Mutational analysis of a nanobody against a PucR helix-turn-helix protein

A loop proline, met by a tryptophan and a tyrosine of the starting nanobody, was the landmark of the site, which extended onto a neighbouring, highly charged helix. The target was a PucR C-terminal helix-turn-helix domain-containing protein from Mycobacteriales.

Target sequence: MLDTLGPLASDTANDARLRETLRVFLQAGSSYTAAAEKLLLHPNSVRYRVNRAIERRARPIGEDRLEVELALLACKHFQQAVLQAG

Starting nanobody (VHH): QVQLQESGGGLVQAGGSLRLSCAASGTFSSRFLMGWYRQAPGKQREWVAGISIRGTTNYADFVKGRFTISRDNAKNTVFLQMNSLKPEDTAVYYCNRYSLDGFKPIGPWGKGTQVTVSS

This is the structural model for those sequences.
Amino acid sequence: MLDTLGPLASDTANDARLRETLRVFLQAGSSYTAAAEKLLLHPNSVRYRVNRAIERRARPIGEDRLEVELALLACKHFQQAVLQAG
Amino acid sequence: QVQLQESGGGLVQAGGSLRLSCAASGTFSSRFLMGWYRQAPGKQREWVAGISIRGTTNYADFVKGRFTISRDNAKNTVFLQMNSLKPEDTAVYYCNRYSLDGFKPIGPWGKGTQVTVSS
Repeated sequence: MLDTLGPLASDTANDARLRETLRVFLQAGSSYTAAAEKLLLHPNSVRYRVNRAIERRARPIGEDRLEVELALLACKHFQQAVLQAG
Repeated sequence: QVQLQESGGGLVQAGGSLRLSCAASGTFSSRFLMGWYRQAPGKQREWVAGISIRGTTNYADFVKGRFTISRDNAKNTVFLQMNSLKPEDTAVYYCNRYSLDGFKPIGPWGKGTQVTVSS
């Protein structure tokens, strides 16, 4: 499941930001405007980060969309669990 | 407007190596996420490897450690080095490009290049 994200799964602040933006975008039905409202960002910023996330992953999101969404959620959960433990 | 032409396939024995090439007409290979795909008879086309504009790579699990994707921007070409080939790697291999929104390949598929791995 973490292999689904490839390089995007890395433990950096930048990749975490890209993952969260992509997760919200996909949950919002691939809508830049809806995701921008939820993230409190300009739609152009969402578009930029989604493109960077896809480029960082180096793999298209197609028939594996559900797997990608599950992996993004799993990454978010593990990060929260680590922070709470510390 | 951008045409992709696959080459380098052939017949090899298991354990052998091949290097596939994907030549792009025009100026675009350095500006797109590029990928290799394969399709075996009776199966769906599946993604094999990808390389980003910035050189970041990713691979399907079934080829990790055996295949290497690379690009030569001066030659407008993307390569797939295939080592330790197995009979299950037998397929027609295709390259394609994605827009930065990343959801589907841009443009029609090429003819591909046949890779056949004998036991």

Every structure and outcome here reflects a computed view of the interface rather than an experiment. Numbering is sequential along each chain, not by an antibody scheme. All mutations were in the binder, and each mutant was compared with the working design, the best obtained up to that point.

(1) Gly50→Asp replaced a CDR2 glycine that only grazed target Ala58. Predicted affinity fell sharply, and the binder could not be placed reliably. A charged side chain probably found too little room against the target loop.

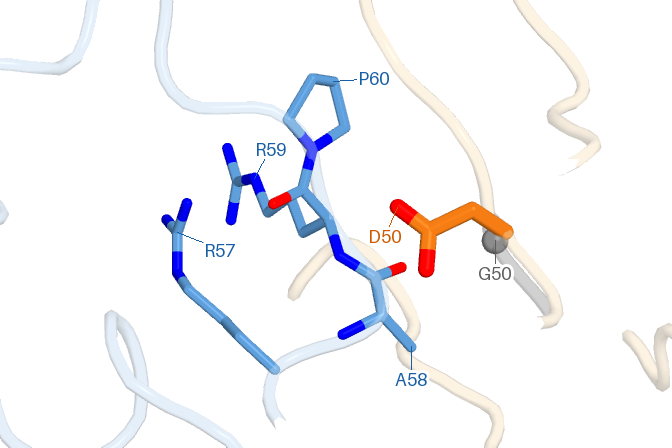
Gly50→Asp, overlaid on the earlier pose, with the old residue gray, the new one orange and target Arg57, Ala58, Arg59 and Pro60 blue. Here and below, any dashes link polar atoms that lie close in one sampled model; the description keeps to bonds found in a majority of the models.

(2) Gly102→Met altered a CDR3 position with no lasting target contact. Predicted binding was improved, and the mutation was kept. The methionine made no steady contact either, but binder Asp101 gained a hydrogen bond to target Asn51, so replacing the flexible glycine may have helped to position its neighbour.

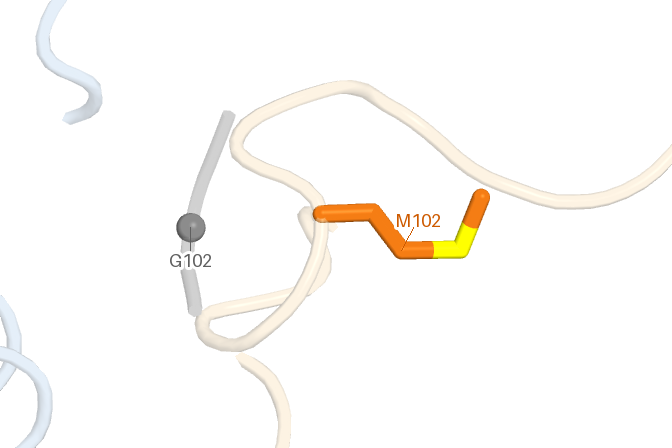
Gly102→Met, with the old binder overlaid on the new pose and no target residue near enough to draw.

(3) Arg54→Glu reversed a CDR2 charge that formed a salt bridge with target Glu55 while lying near target Arg52. Predicted affinity was lower. The glutamate paired with Arg52 but now lay against the like-charged Glu55, and binder Phe103 gained contact with target Ile61. Glu55 appeared to be the more valuable partner.

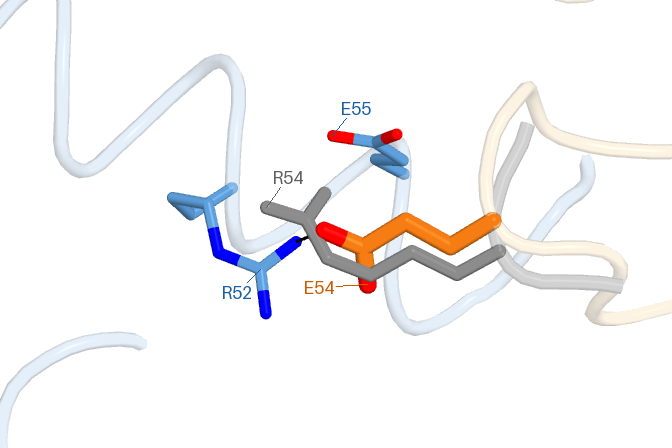
Arg54→Glu beside target Arg52 and Glu55.

(4) Asn58→Gly removed a CDR2 amide that hydrogen-bonded to the backbone of target Arg57 and rested against Ala58 and Arg59. Predicted binding was weaker. Glycine merely brushed Arg57 and Ala58, and the lost bond and packing were the likely cost.

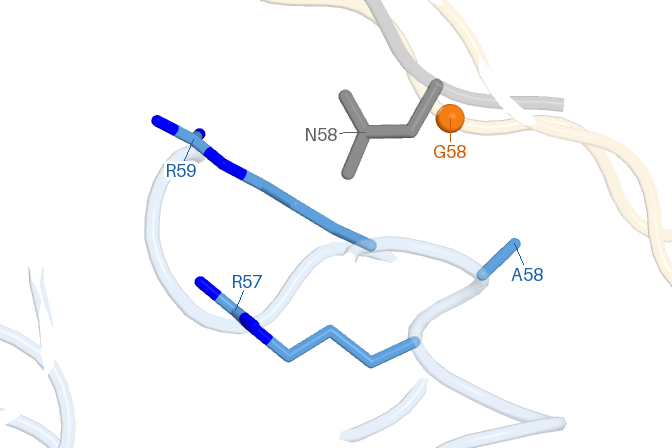
Asn58→Gly with target Arg57, Ala58 and Arg59.

(5) This mutant combined Thr56→Ala in CDR2 with Phe103→Val in CDR3. The threonine had touched target Pro7 and Ala58, and the phenylalanine target Phe25, Val50 and Ile54. The pair was predicted to be tolerated, without a clear gain, and was not retained. Alanine skimmed target Glu55, Arg56 and Ala58, while valine kept only Ile54. Binder Tyr98 also reached Ile54, perhaps offsetting the smaller side chains.

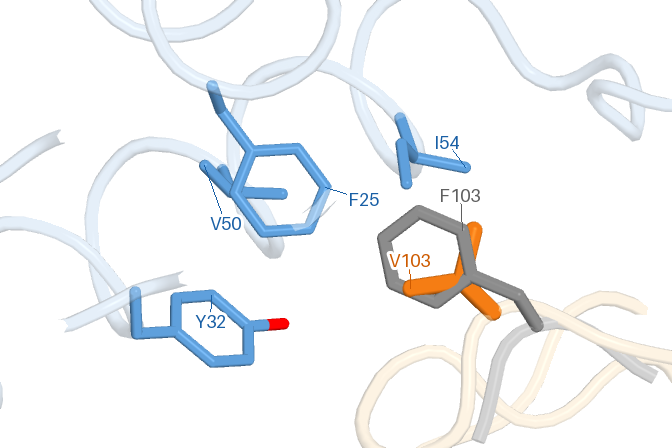
Phe103→Val with target Phe25, Tyr32, Val50 and Ile54.

(6) Leu33→Ile moved the branch point of a CDR1 side chain lying against target Ala58 and Arg59. Predicted affinity fell. Isoleucine kept Ala58 but exchanged Arg59 for target Ile54, suggesting that shape mattered here beyond hydrophobicity.

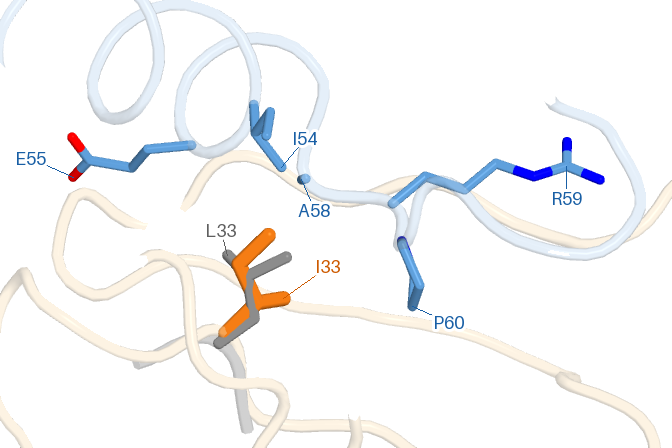
Leu33→Ile with target Ile54, Glu55, Ala58, Arg59 and Pro60.

(7) Leu100→Ile and Phe103→Arg were made together in CDR3, where the leucine contacted target Asn51 and Ile54, and the phenylalanine target Phe25, Val50 and Ile54. Predicted affinity rose, and both entered the working design. Ile100 added contact with target Glu55, while Arg103 kept Phe25 and Ile54 and hydrogen-bonded to target Tyr32. Binder Asp101 gained a salt bridge to target Arg47, although binder Tyr98 lost its hydrogen bond to the backbone of target Ile61. Arginine's aliphatic stem and polar tip plausibly suited this mixed surface, but neither mutation could be credited alone.

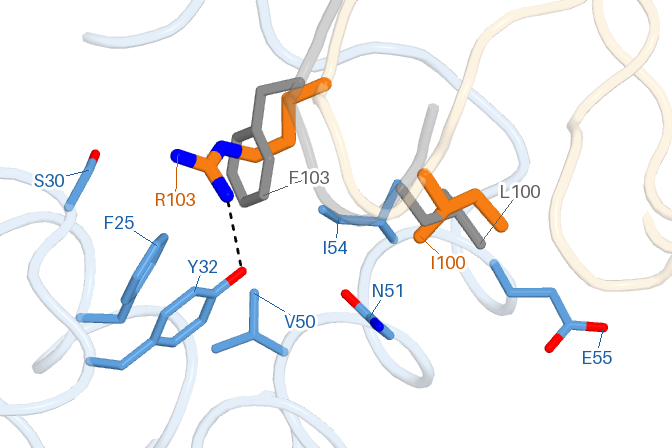
Leu100→Ile and Phe103→Arg among target residues including Phe25, Tyr32, Asn51, Ile54 and Glu55.

(8) Arg54→Ser put a short, neutral residue in place of the arginine paired with target Glu55. Predicted binding was greatly reduced, with no dependable pose. Serine could form a salt bridge with neither Glu55 nor target Arg52, which may explain a steeper loss than glutamate had caused in the earlier background.

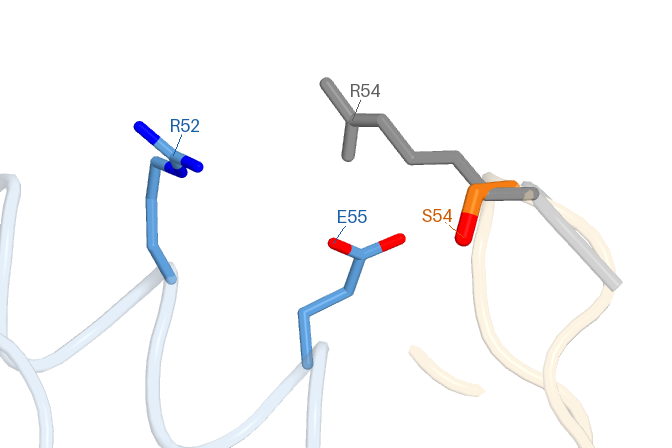
Arg54→Ser beside target Arg52 and Glu55.

(9) Asn58→Gln lengthened the side chain that bonded to the backbone of target Arg57 and touched Ala58 and Arg59. The change was predicted to be severely damaging, and the binder's placement became uncertain. Taken with the glycine mutant, this implied a need for an amide at asparagine's reach, since a backbone partner can adjust little.

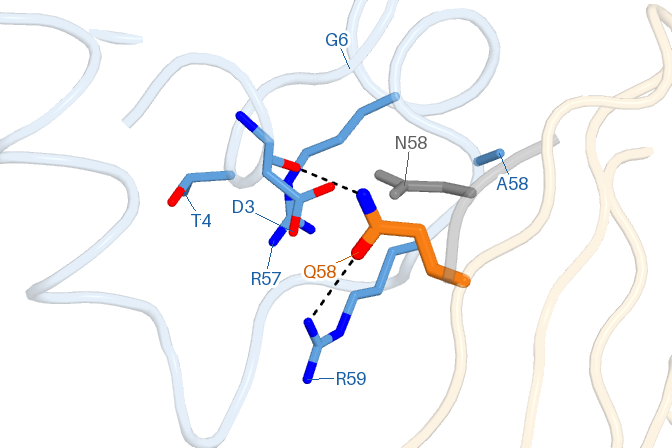
Asn58→Gln with target Asp3, Thr4, Gly6, Arg57, Ala58 and Arg59.

(10) Pro105→Met changed a CDR3 residue that had no persistent contact with the target. Predicted binding was stronger, and the mutation was carried forward. Methionine likewise found no stable partner, but binder Tyr98 regained its hydrogen bond to the backbone of target Ile61. Releasing proline's backbone constraint may have let the loop settle.

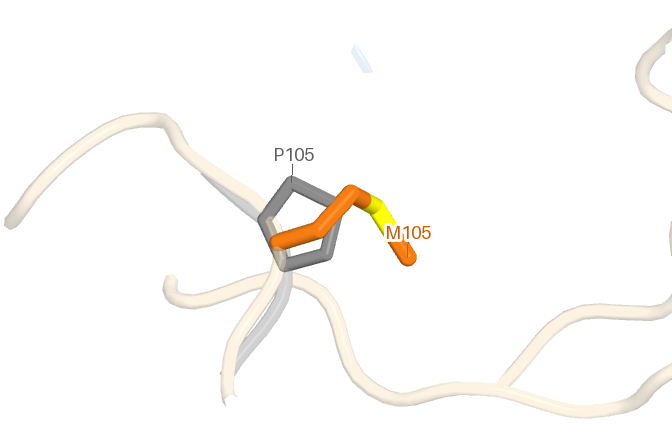
Pro105→Met, with no target residue near enough to draw.

(11) Tyr98→Phe removed the hydroxyl from the CDR3 residue that lay on target Pro60 and bonded to the Ile61 backbone. Predicted affinity was much lower. The ring met target Ala58, Arg59 and Pro60 without that bond, and the links from binder Asp101 to target Arg47 and from binder Arg103 to target Tyr32 also disappeared. The hydroxyl may have helped to align CDR3, although mutant 7 had improved while losing the same bond, so that loss alone was an incomplete explanation.

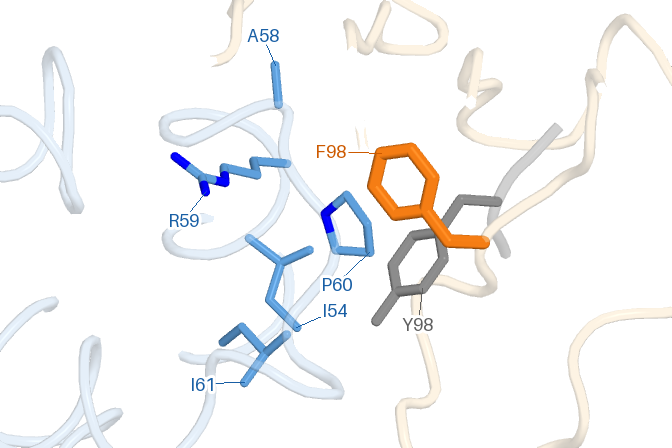
Tyr98→Phe with target Ile54, Ala58, Arg59, Pro60 and Ile61.

(12) Tyr98→Pro replaced the same tyrosine at target Pro60 and Ile61. Predicted binding was far weaker, and no credible arrangement of the complex emerged. Proline offered neither the aromatic ring nor the hydroxyl, and may also have distorted the base of CDR3.

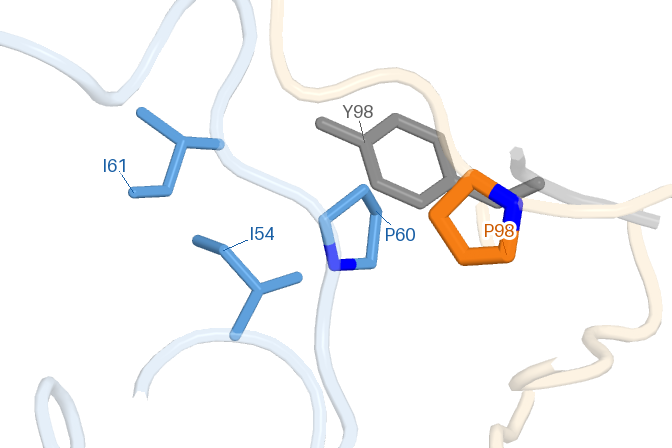
Tyr98→Pro with target Ile54, Pro60 and Ile61.

(13) Gly50→Met was paired with Arg103→Leu. The glycine had lightly touched target Ala58, while the arginine lay against target Phe25 and Ile54 and bonded to Tyr32. Predicted affinity fell steeply, leaving the pose unresolved. Crowding at position 50 would agree with the aspartate mutant, but could not be separated from the loss of the arginine.

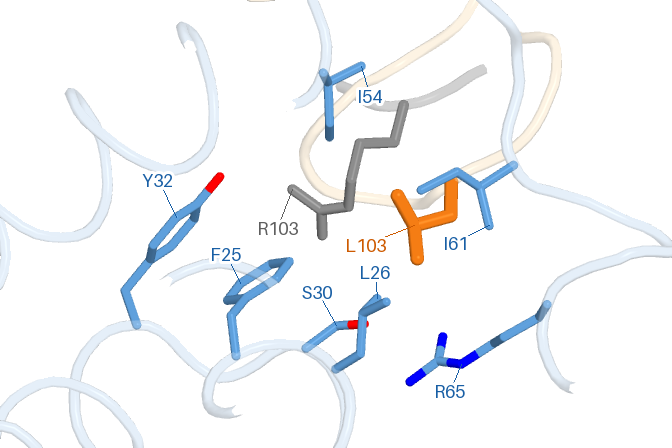
Arg103→Leu among target residues including Phe25, Tyr32, Ile54 and Ile61.

(14) Asp101→Gly removed the CDR3 carboxylate that formed a salt bridge with target Arg47 and a hydrogen bond with Asn51. Predicted binding was essentially unchanged, and the working design kept aspartate. Glycine made only glancing contact with target Tyr32 and Asn51. The polar bonds may have done little more than repay the cost of displacing water.

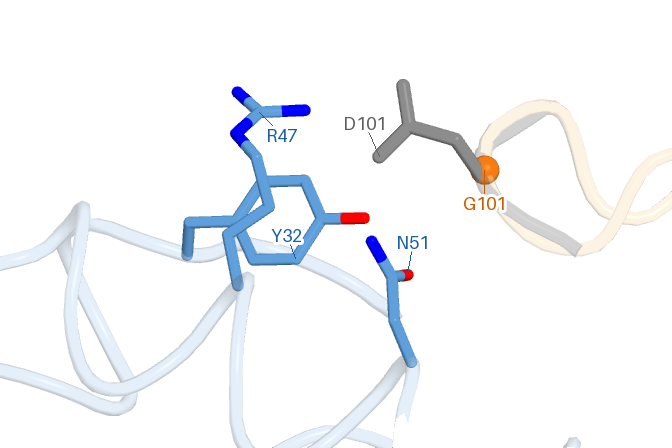
Asp101→Gly with target Tyr32, Arg47 and Asn51.

(15) Thr56→Gln extended the CDR2 residue resting on target Pro7 and Ala58. Predicted affinity stayed about level, and threonine remained. Glutamine preserved those contacts and added packing and a hydrogen bond with target Arg56. As alanine had also been tolerated in a double mutant, this position seemed permissive.

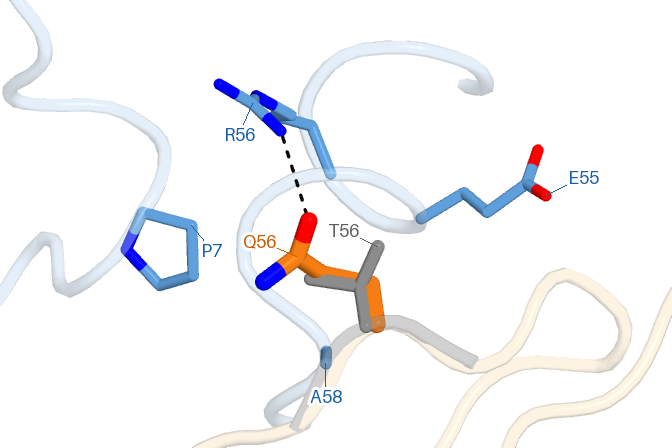
Thr56→Gln with target Pro7, Glu55, Arg56 and Ala58.

(16) Gly50→Ile introduced a branched hydrophobic residue where glycine just reached target Ala58. The mutation was predicted to be highly damaging. The binder adopted a different pose, with the isoleucine against target Leu73. Charged and hydrophobic replacements had thus fared alike, pointing to a lack of space in the original pose.

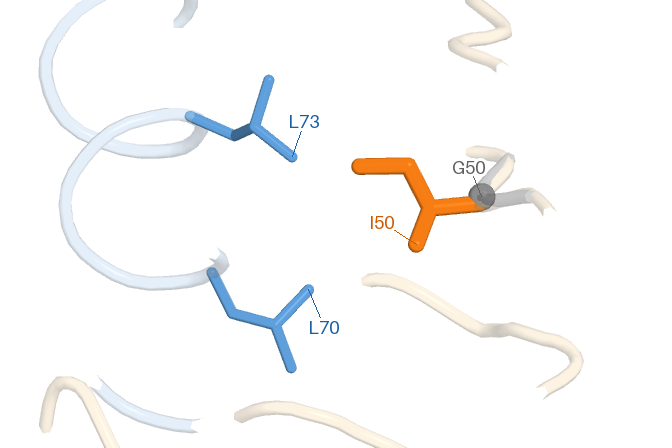
Gly50→Ile with target Leu70 and Leu73, the old binder overlaid on the new pose.

(17) Asp101→Glu lengthened the acidic side chain engaging target Arg47 and Asn51. Predicted binding was about the same, and the mutation was not adopted. Glutamate retained the salt bridge and hydrogen bond and also leaned against Arg47. Since glycine had done about as well, these contacts probably contributed little on balance.

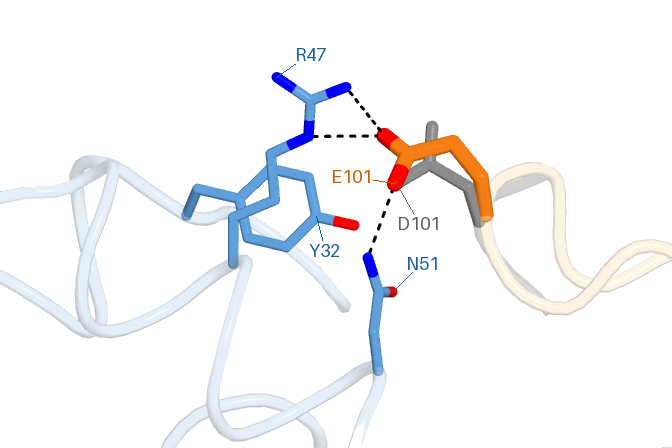
Asp101→Glu with target Tyr32, Arg47 and Asn51.

The best design overall was mutant 10, which carried Leu100→Ile, Gly102→Met, Phe103→Arg and Pro105→Met, all in CDR3. Its interface was modelled with confidence, and its predicted affinity was much higher than that of the starting nanobody.

Final sequence: QVQLQESGGGLVQAGGSLRLSCAASGTFSSRFLMGWYRQAPGKQREWVAGISIRGTTNYADFVKGRFTISRDNAKNTVFLQMNSLKPEDTAVYYCNRYSIDMRKMIGPWGKGTQVTVSS

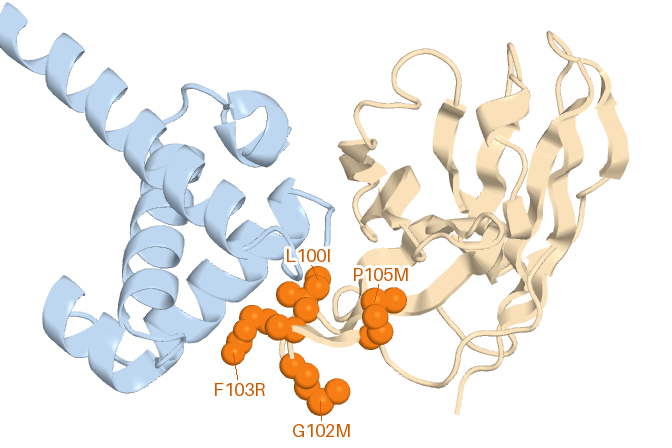
The final complex, with the target pale blue, the binder pale orange and the side chains that differ from the start as orange spheres.

Taken together, the predictions favored a binder closely fitted to the target stretch from Arg57 to Ile61. On the binder, this meant leucine at 33, glycine at 50, and asparagine at 58 and tyrosine at 98 to hydrogen-bond with the target backbone. Along the adjacent helix, they favored arginine at binder position 54, opposite target Glu55. Binder Ile100 and Arg103 were advantageous as a pair, covering target Ile54 and reaching Tyr32, while methionines at 102 and 105 seemed to help indirectly through the conformation of CDR3. Binder positions 56 and 101 accepted both smaller and longer residues, and extra contacts there brought no predicted gain. The changes to avoid, by these predictions, were adding a bulky or charged side chain at 50, removing the positive charge at 54, deleting or lengthening the side chain at 58, shifting the branch at 33, and replacing the tyrosine at 98, even with phenylalanine.